Nanobody recognition of a bacterial CsbD-like protein

A tryptophan, set where a helix gives way to a loop, was the most distinctive residue of the site studied on this bacterial CsbD-like domain-containing protein. A tyrosine and a leucine shared the site, but most of the other side chains were charged.

The target sequence was: MDWNRVEGNWKQIKGKVKEQWGKLTDDDLDVIAGKRDQLEGKIQERYGLEKDRAKRDVDDWYGRQQWLD

The binder, a nanobody of 126 residues, began as: QVQLVESGGGLVQAGGSLRLSCAASGRTGDDLSMGWYRQAPGKQRELVAAIDPVDDTKYGDFVKGRFTISRGNAKNTVYLQMNSLSVEDTAVYYCAASDHIVPLNTEVRPSDFDYWGQGTQVTVSS

The predicted pose of the binder on its target:
Amino acid sequence: MDWNRVEGNWKQIKGKVKEQWGKLTDDDLDVIAGKRDQLEGKIQERYGLEKDRAKRDVDDWYGRQQWLD
Amino acid sequence: QVQLVESGGGLVQAGGSLRLSCAASGRTGDDLSMGWYRQAPGKQRELVAAIDPVDDTKYGDFVKGRFTISRGNAKNTVYLQMNSLSVEDTAVYYCAASDHIVPLNTEVRPSDFDYWGQGTQVTVSS
Repeated sequence: MDWNRVEGNWKQIKGKVKEQWGKLTDDDLDVIAGKRDQLEGKIQERYGLEKDRAKRDVDDWYGRQQWLD
Repeated sequence: QVQLVESGGGLVQAGGSLRLSCAASGRTGDDLSMGWYRQAPGKQRELVAAIDPVDDTKYGDFVKGRFTISRGNAKNTVYLQMNSLSVEDTAVYYCAASDHIVPLNTEVRPSDFDYWGQGTQVTVSS
């Protein structure tokens, strides 16, 4: 997994993140700023999910992103 | 793997009500994204209702407040309460589920779900 591709392209990718996690606000996307730990934390906050579940959801989402191949 | 078993289908008069159930087994511990689709002969499968792991819901446009999806006390069970049924609601109703969050703020497509039940027939007579 190369999360640097997400971070380096955050302006282009944050829309896809918001589509996947619709409870994230525009302010949340600004706080996240492409950082994986911030994304996981905001998912936990907005969805009320356990840390391990948020990590699995992010891993699954990343694995489905064809442009990361 | 997740296995889905639908129940509650049958014959009902127009204006009547019916409650469908879907039980998921296999994978446990996490709430699944789940939903109901329906398919009438000669038509494409269309979304009836979806529910995400935190119990947010989305409905197909044709539902118009008549149907309600809910999660049971065992969170791997969902229900579809169908009220004010009409002959246009006659179809096979399929339960669907996914291990990941299926986003509800965009189109909820059949390809978003990994697991499908066998379907249960609902027939509405005039």

All structures and binding outcomes described here came from computation, and none was measured. Residues were numbered sequentially along each chain, not by an antibody scheme. Each variant was made from the best design so far, called the parent.

The first mutation was D99→R in the binder's CDR3 loop. The starting design had no reliable placement on the target, so the aspartate's contacts were unknown. On this prediction, the mutation would make binding stronger, and it was kept. R99 only grazed target R53 and D57, too little contact to explain the gain.

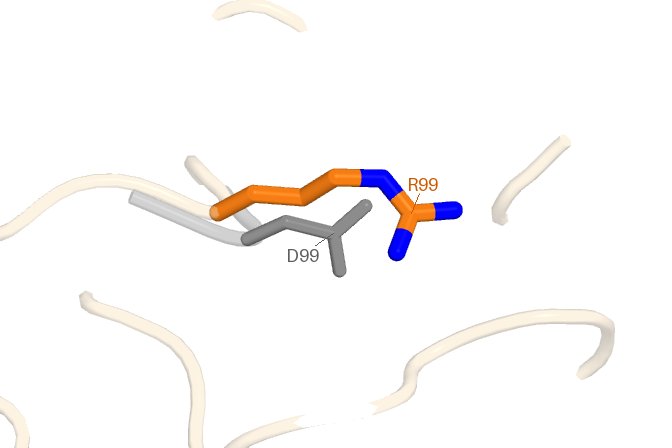
D99→R is shown with the old side chain gray and the new one orange; target residues, elsewhere blue, were too distant to draw. Only one of the repeated predictions is pictured each time, with dashes for its possible hydrogen bonds; the discussion ignores those that don't recur across predictions.

In V54→A + H100→Y + N105→R, the CDR2 valine had brushed target K23, Y47 and L49, while in CDR3 the histidine had rested on R64 and the asparagine had skimmed G22. With these swapped in, the nanobody ended up a stronger predicted binder and became the parent. A54 settled against target K23 and Y47, Y100 lay across R56, D57 and D60, and R105 hydrogen-bonded to the G22 backbone.

Elsewhere, binder D31 met target L49, binder I101 met W21, and binder R99 gained a backbone hydrogen bond to R53. Binder D30 lost both a salt bridge to R53 and a close approach to the like-charged D57. The loops seemed to have seated more fully, though the three contributions could not be separated here.

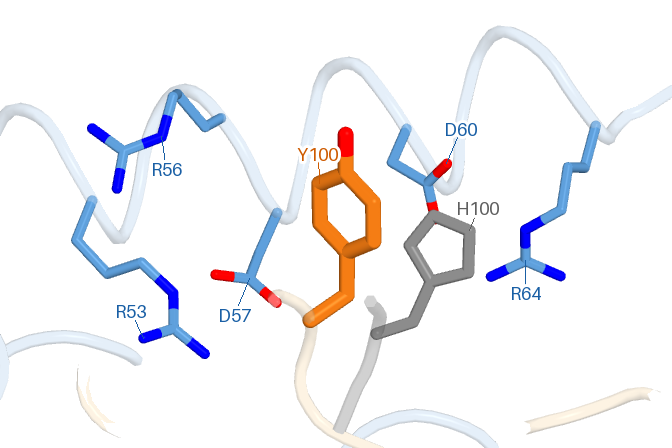
H100→Y is shown with target R53, R56, D57, D60 and R64.

I101→V + T106→V altered an isoleucine that lay against target W21, Y47, L49 and D57, and a threonine that touched E19. Under this pair, the computed affinity moved upward, and both were carried forward. V101 gave up the packing on L49 and D57 but retained W21, Y47 and the backbone hydrogen bonds to Q20 and D57. V106 stayed on E19, and binder D31 lost its packing on L49. A shorter branch may have fitted the aromatic rings better, or V106 may have suited the glutamate's hydrocarbon stem.

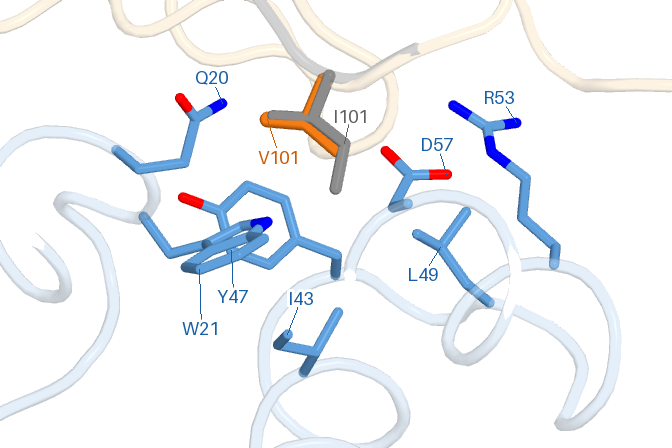
I101→V is shown with target residues including Q20, W21, Y47, L49 and D57.

Y100→Q + P103→R replaced the tyrosine spanning target R56, D57 and D60 and a proline resting on Q20. The predicted effect on binding was strongly negative. No dependable complex emerged, and either mutation could have been responsible.

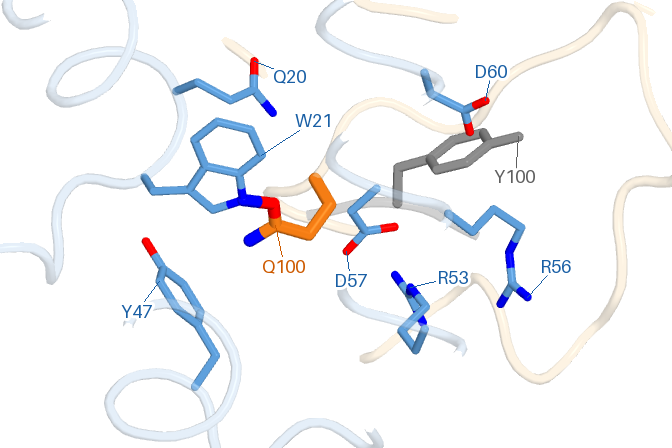
Y100→Q is shown with target residues including R56, D57 and D60.

The D55→G variant removed a CDR2 side chain that had no lasting contact with the target. It was modelled as a weaker binder than the parent. Glycine made no lasting contact either, so the cause was probably indirect, perhaps a looser loop.

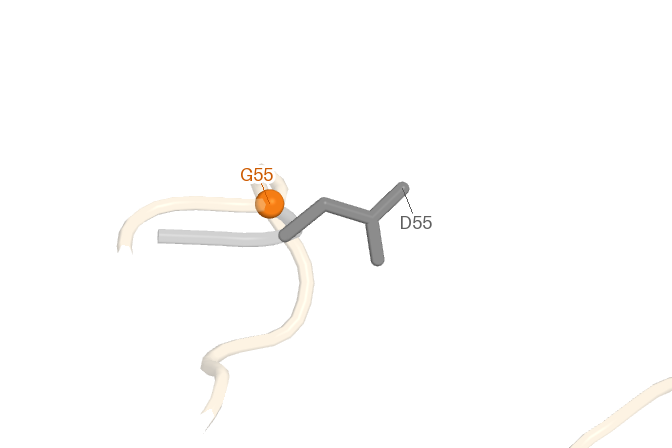
D55→G is shown with no target residue near enough to draw.

P103→R was then made alone, at the proline against target Q20. For the modelled complex, this was a sharply affinity-reducing change. The binder had no clear placement, suggesting that a long, positive side chain was hard to accommodate there.

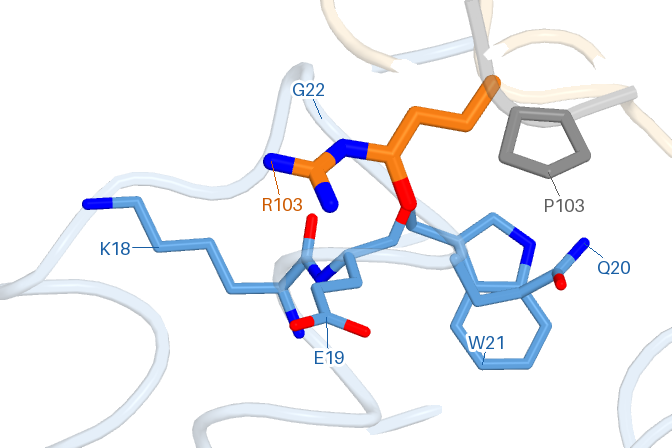
P103→R is shown with target K18, E19, Q20, W21 and G22.

Y100→H returned histidine to the position covering target R56, D57 and D60. By this prediction, it would make binding much weaker. H100 made only glancing contact with R53, D57 and R64, and although binder R99 was no longer near the like-charged R56, that did not compensate. Tyrosine's larger ring probably covered the helix as histidine could not.

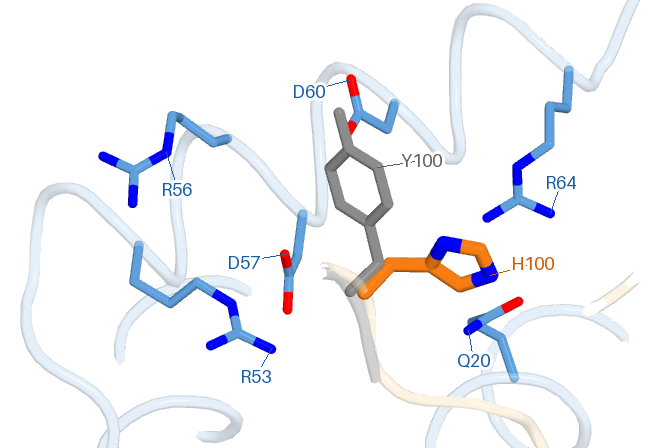
Y100→H is shown with target Q20, R53, R56, D57, D60 and R64.

P103→A exchanged the proline ring on target Q20 for a methyl group. With alanine swapped in, the nanobody was expected to bind much like the parent, which was retained. A103 still leaned on Q20, so compactness seemed to matter more than the ring itself.

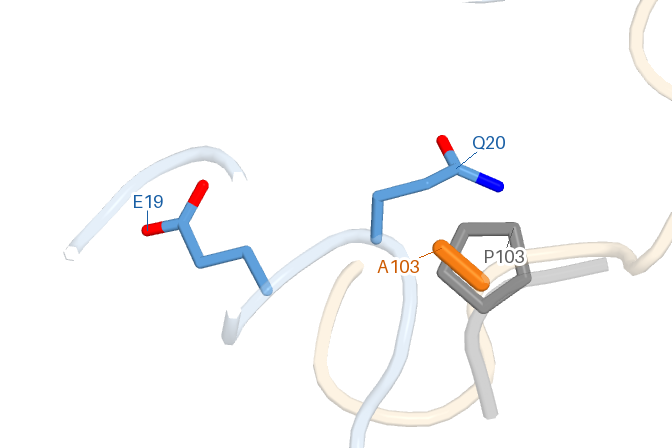
P103→A is shown with target E19 and Q20.

Y100→H + V101→I + P103→G changed the binder's contacts with the target helix around D57, with W21 and Y47, and with Q20, respectively. Under these mutations, predicted affinity fell steeply, and no trustworthy complex was found. H100 had been costly alone and may have accounted for much of the loss.

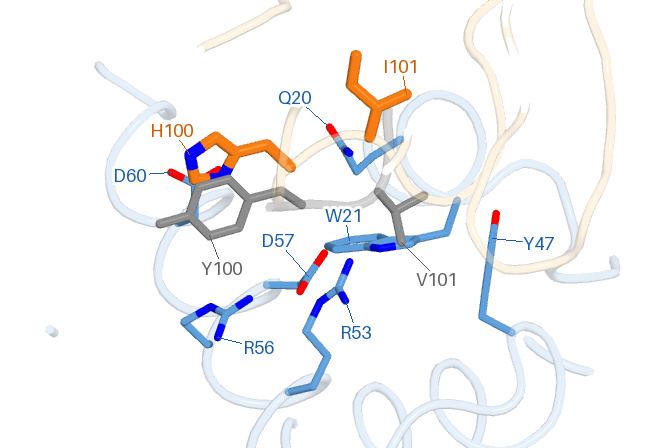
V101→I and Y100→H are laid onto the parent's pose, with target residues including W21, Y47, R56 and D57.

D112→Y replaced a CDR3 aspartate that had no persistent target contact. Its computed effect on binding was positive, and the variant became the parent. Y112 just reached target R64. Aromatic rings can pair favorably with arginine, but so light a touch was at most a partial explanation.

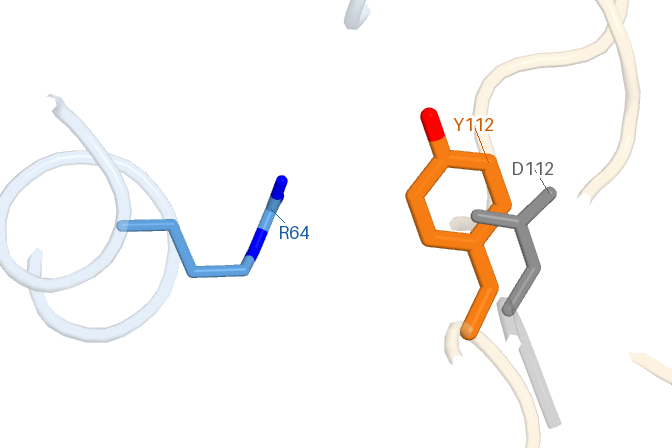
D112→Y is shown with target R64.

The Y100→G + P103→A variant, built from this parent, removed the ring on target R56, D57 and D60 and the proline on Q20. It was predicted to be by far the weaker binder, with no settled position on the target. Since A103 had been tolerated, loss of the tyrosine was the likely cause.

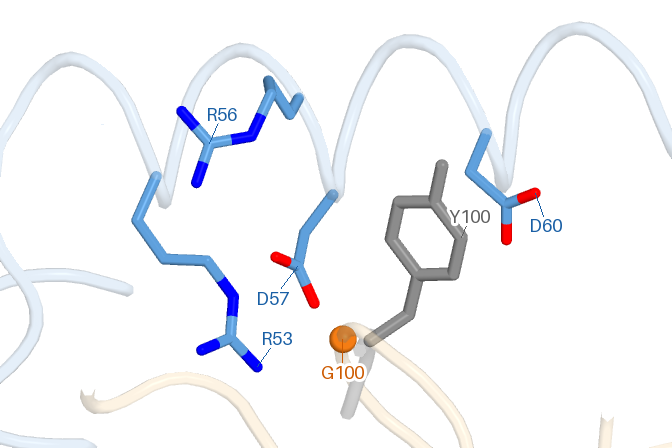
Y100→G is laid onto the parent's pose, with target R53, R56, D57 and D60.

V101→Y put an aromatic ring where valine met target W21 and Y47. In the modelled complex, the change reduced affinity greatly. No convincing fit remained, plausibly because tyrosine was too bulky where the binder's backbone was also bonded to the target.

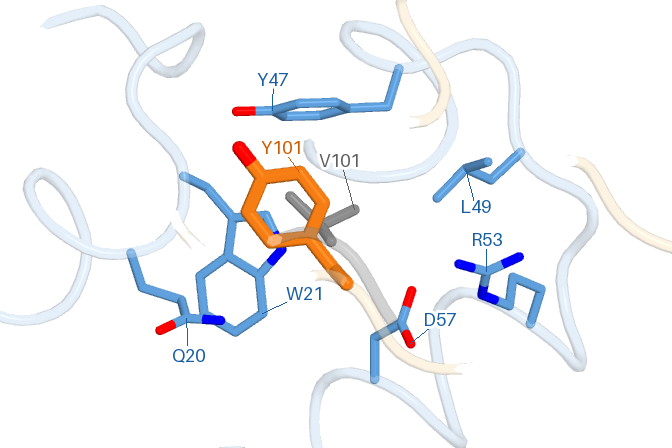
V101→Y is shown with target Q20, W21, Y47, L49, R53 and D57.

A54→F + V101→R + V106→H enlarged the alanine on target K23 and Y47, the valine on W21 and Y47, and the valine on E19. On this prediction, the combination would weaken binding severely. New contacts could not be assigned; crowding, or a charge in the nonpolar patch, may have been responsible.

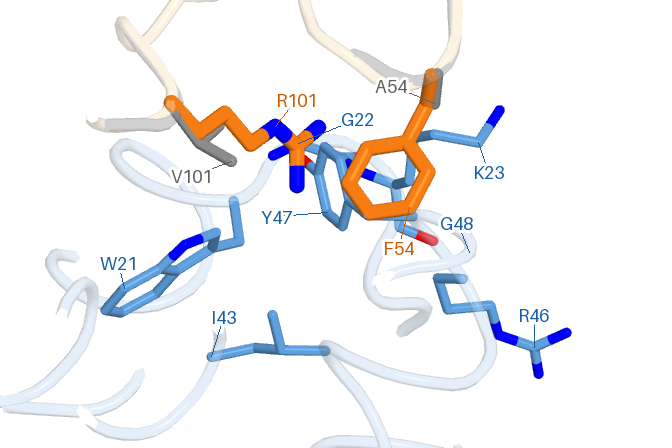
V101→R and A54→F are laid onto the parent's pose, with target residues including W21, K23 and Y47.

D30→S + P53→G replaced a CDR1 aspartate, by now salt-bridged to target R56, and a CDR2 proline that grazed Y47, L49 and R53. With both swapped in, the nanobody ended up a far weaker binder in the model, and its placement was uncertain. The missing charge pair and a more flexible CDR2 were both possible causes.

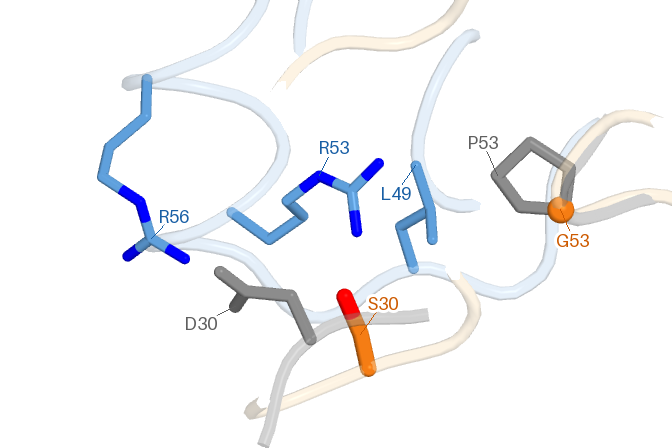
D30→S and P53→G are laid onto the parent's pose, with target L49, R53 and R56.

In A54→K + D56→G, the alanine had touched target K23 and Y47, and the aspartate had formed a salt bridge with K23. Under this pair, expected affinity dropped a long way, leaving no well-defined complex. Adding a positive charge beside the target lysine while removing its acidic partner probably turned attraction into repulsion.

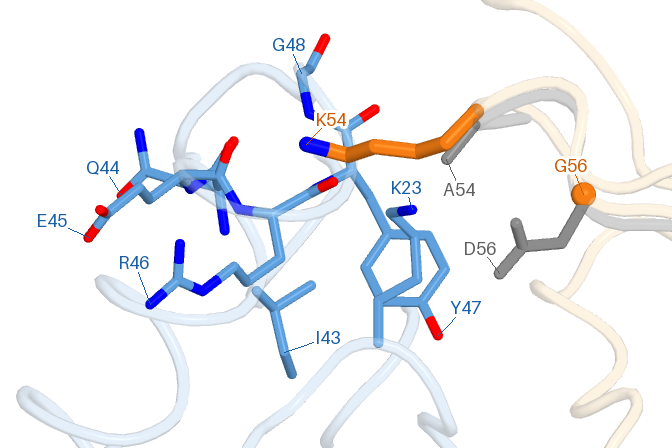
A54→K and D56→G are laid onto the parent's pose, with target residues including K23, R46 and Y47.

R99→D + R105→D reversed the charges of the arginines hydrogen-bonded to target R53 and G22. The predicted effect on binding was markedly negative. D99 kept the bond to R53, a backbone interaction, but D105 merely brushed K18 and G22, and binder D30 came near the like-charged target E50. Aspartate cannot donate a hydrogen bond to a backbone carbonyl as arginine can, which likely added to the cost of undoing the earlier gain at position 99.

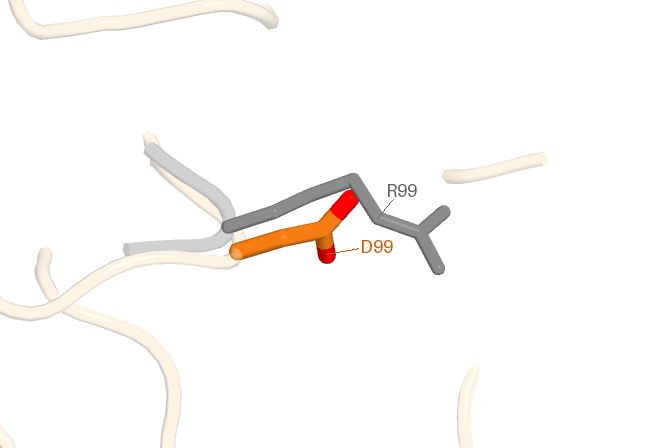
R99→D is shown with no target residue near enough to draw.

The D56→H + V102→I variant altered the salt-bridge partner of target K23 and a valine that lightly touched Q20. Toward the target, it was computed to be much the weaker binder and could not be placed reliably. Loss of the salt bridge was the simplest explanation, though neither mutation was tested alone.

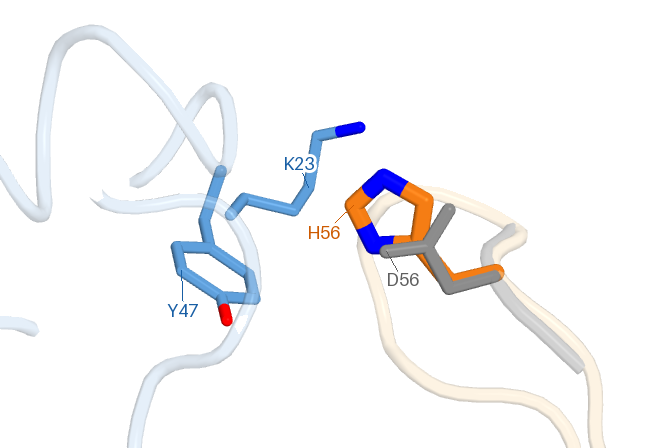
D56→H is laid onto the parent's pose, with target K23 and Y47.

D52→E + Y100→D + V101→I changed an aspartate that skimmed target Y47, the tyrosine on R56, D57 and D60, and the valine on W21 and Y47. This was a strongly affinity-reducing change in the prediction, with no credible complex. D100 probably both gave up the ring's packing and repelled target D57 and D60.

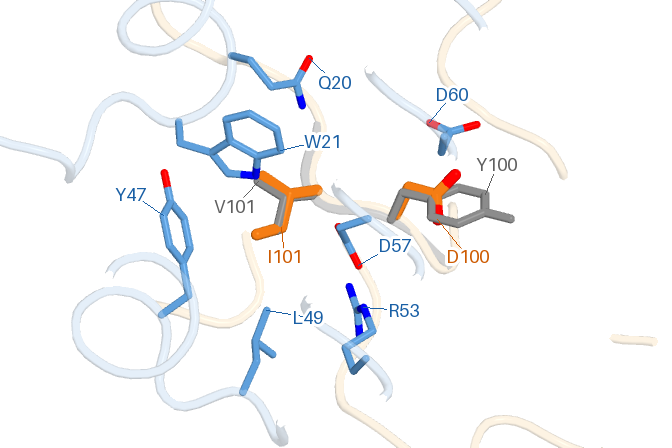
V101→I and Y100→D are laid onto the parent's pose, with target residues including W21, Y47, D57 and D60.

The best design carried V54→A + D99→R + H100→Y + I101→V + N105→R + T106→V + D112→Y. It was predicted to bind far better than the starting design, through a confidently modelled interface.

Its sequence was: QVQLVESGGGLVQAGGSLRLSCAASGRTGDDLSMGWYRQAPGKQRELVAAIDPADDTKYGDFVKGRFTISRGNAKNTVYLQMNSLSVEDTAVYYCAASRYVVPLRVEVRPSYFDYWGQGTQVTVSS

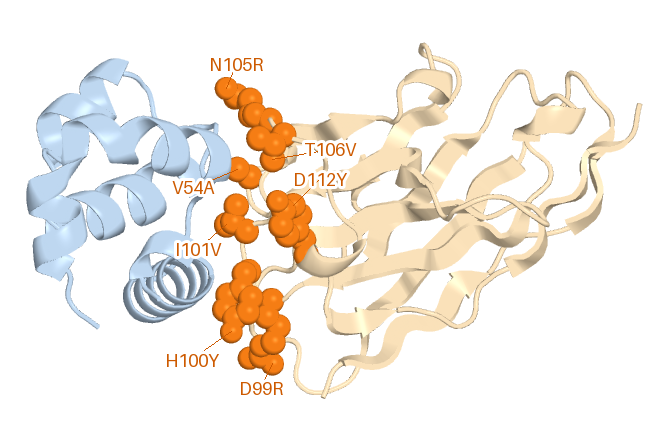
The final complex is shown with the target pale blue, the binder pale orange and the side chains that differ from the start as orange spheres.

The predictions favored an interface carried mainly by CDR3. At its center, binder V101 offered a small nonpolar branch to target W21 and Y47 and backbone hydrogen bonds to Q20 and D57, while Y100 laid a broad ring across R56, D57 and D60. Around them, the favored designs had proline or alanine at 103 against target Q20, arginine at 105 for the G22 backbone, valine at 106 on E19, and alanine at 54 beside K23 and Y47. Binder D30 and D56 supplied acidic partners for target R56 and K23. Positions 30, 54, 56, 105 and 106 were changed only in combinations, so their individual importance was less certain. Binder R99, Y112 and D55 were also preferred, for reasons their contacts left unclear.

The clearest changes to avoid were a smaller side chain at 100, a bulky one at 101 and arginine at 103. Every variant that removed either salt bridge or put glycine into CDR2 was also predicted to bind more weakly.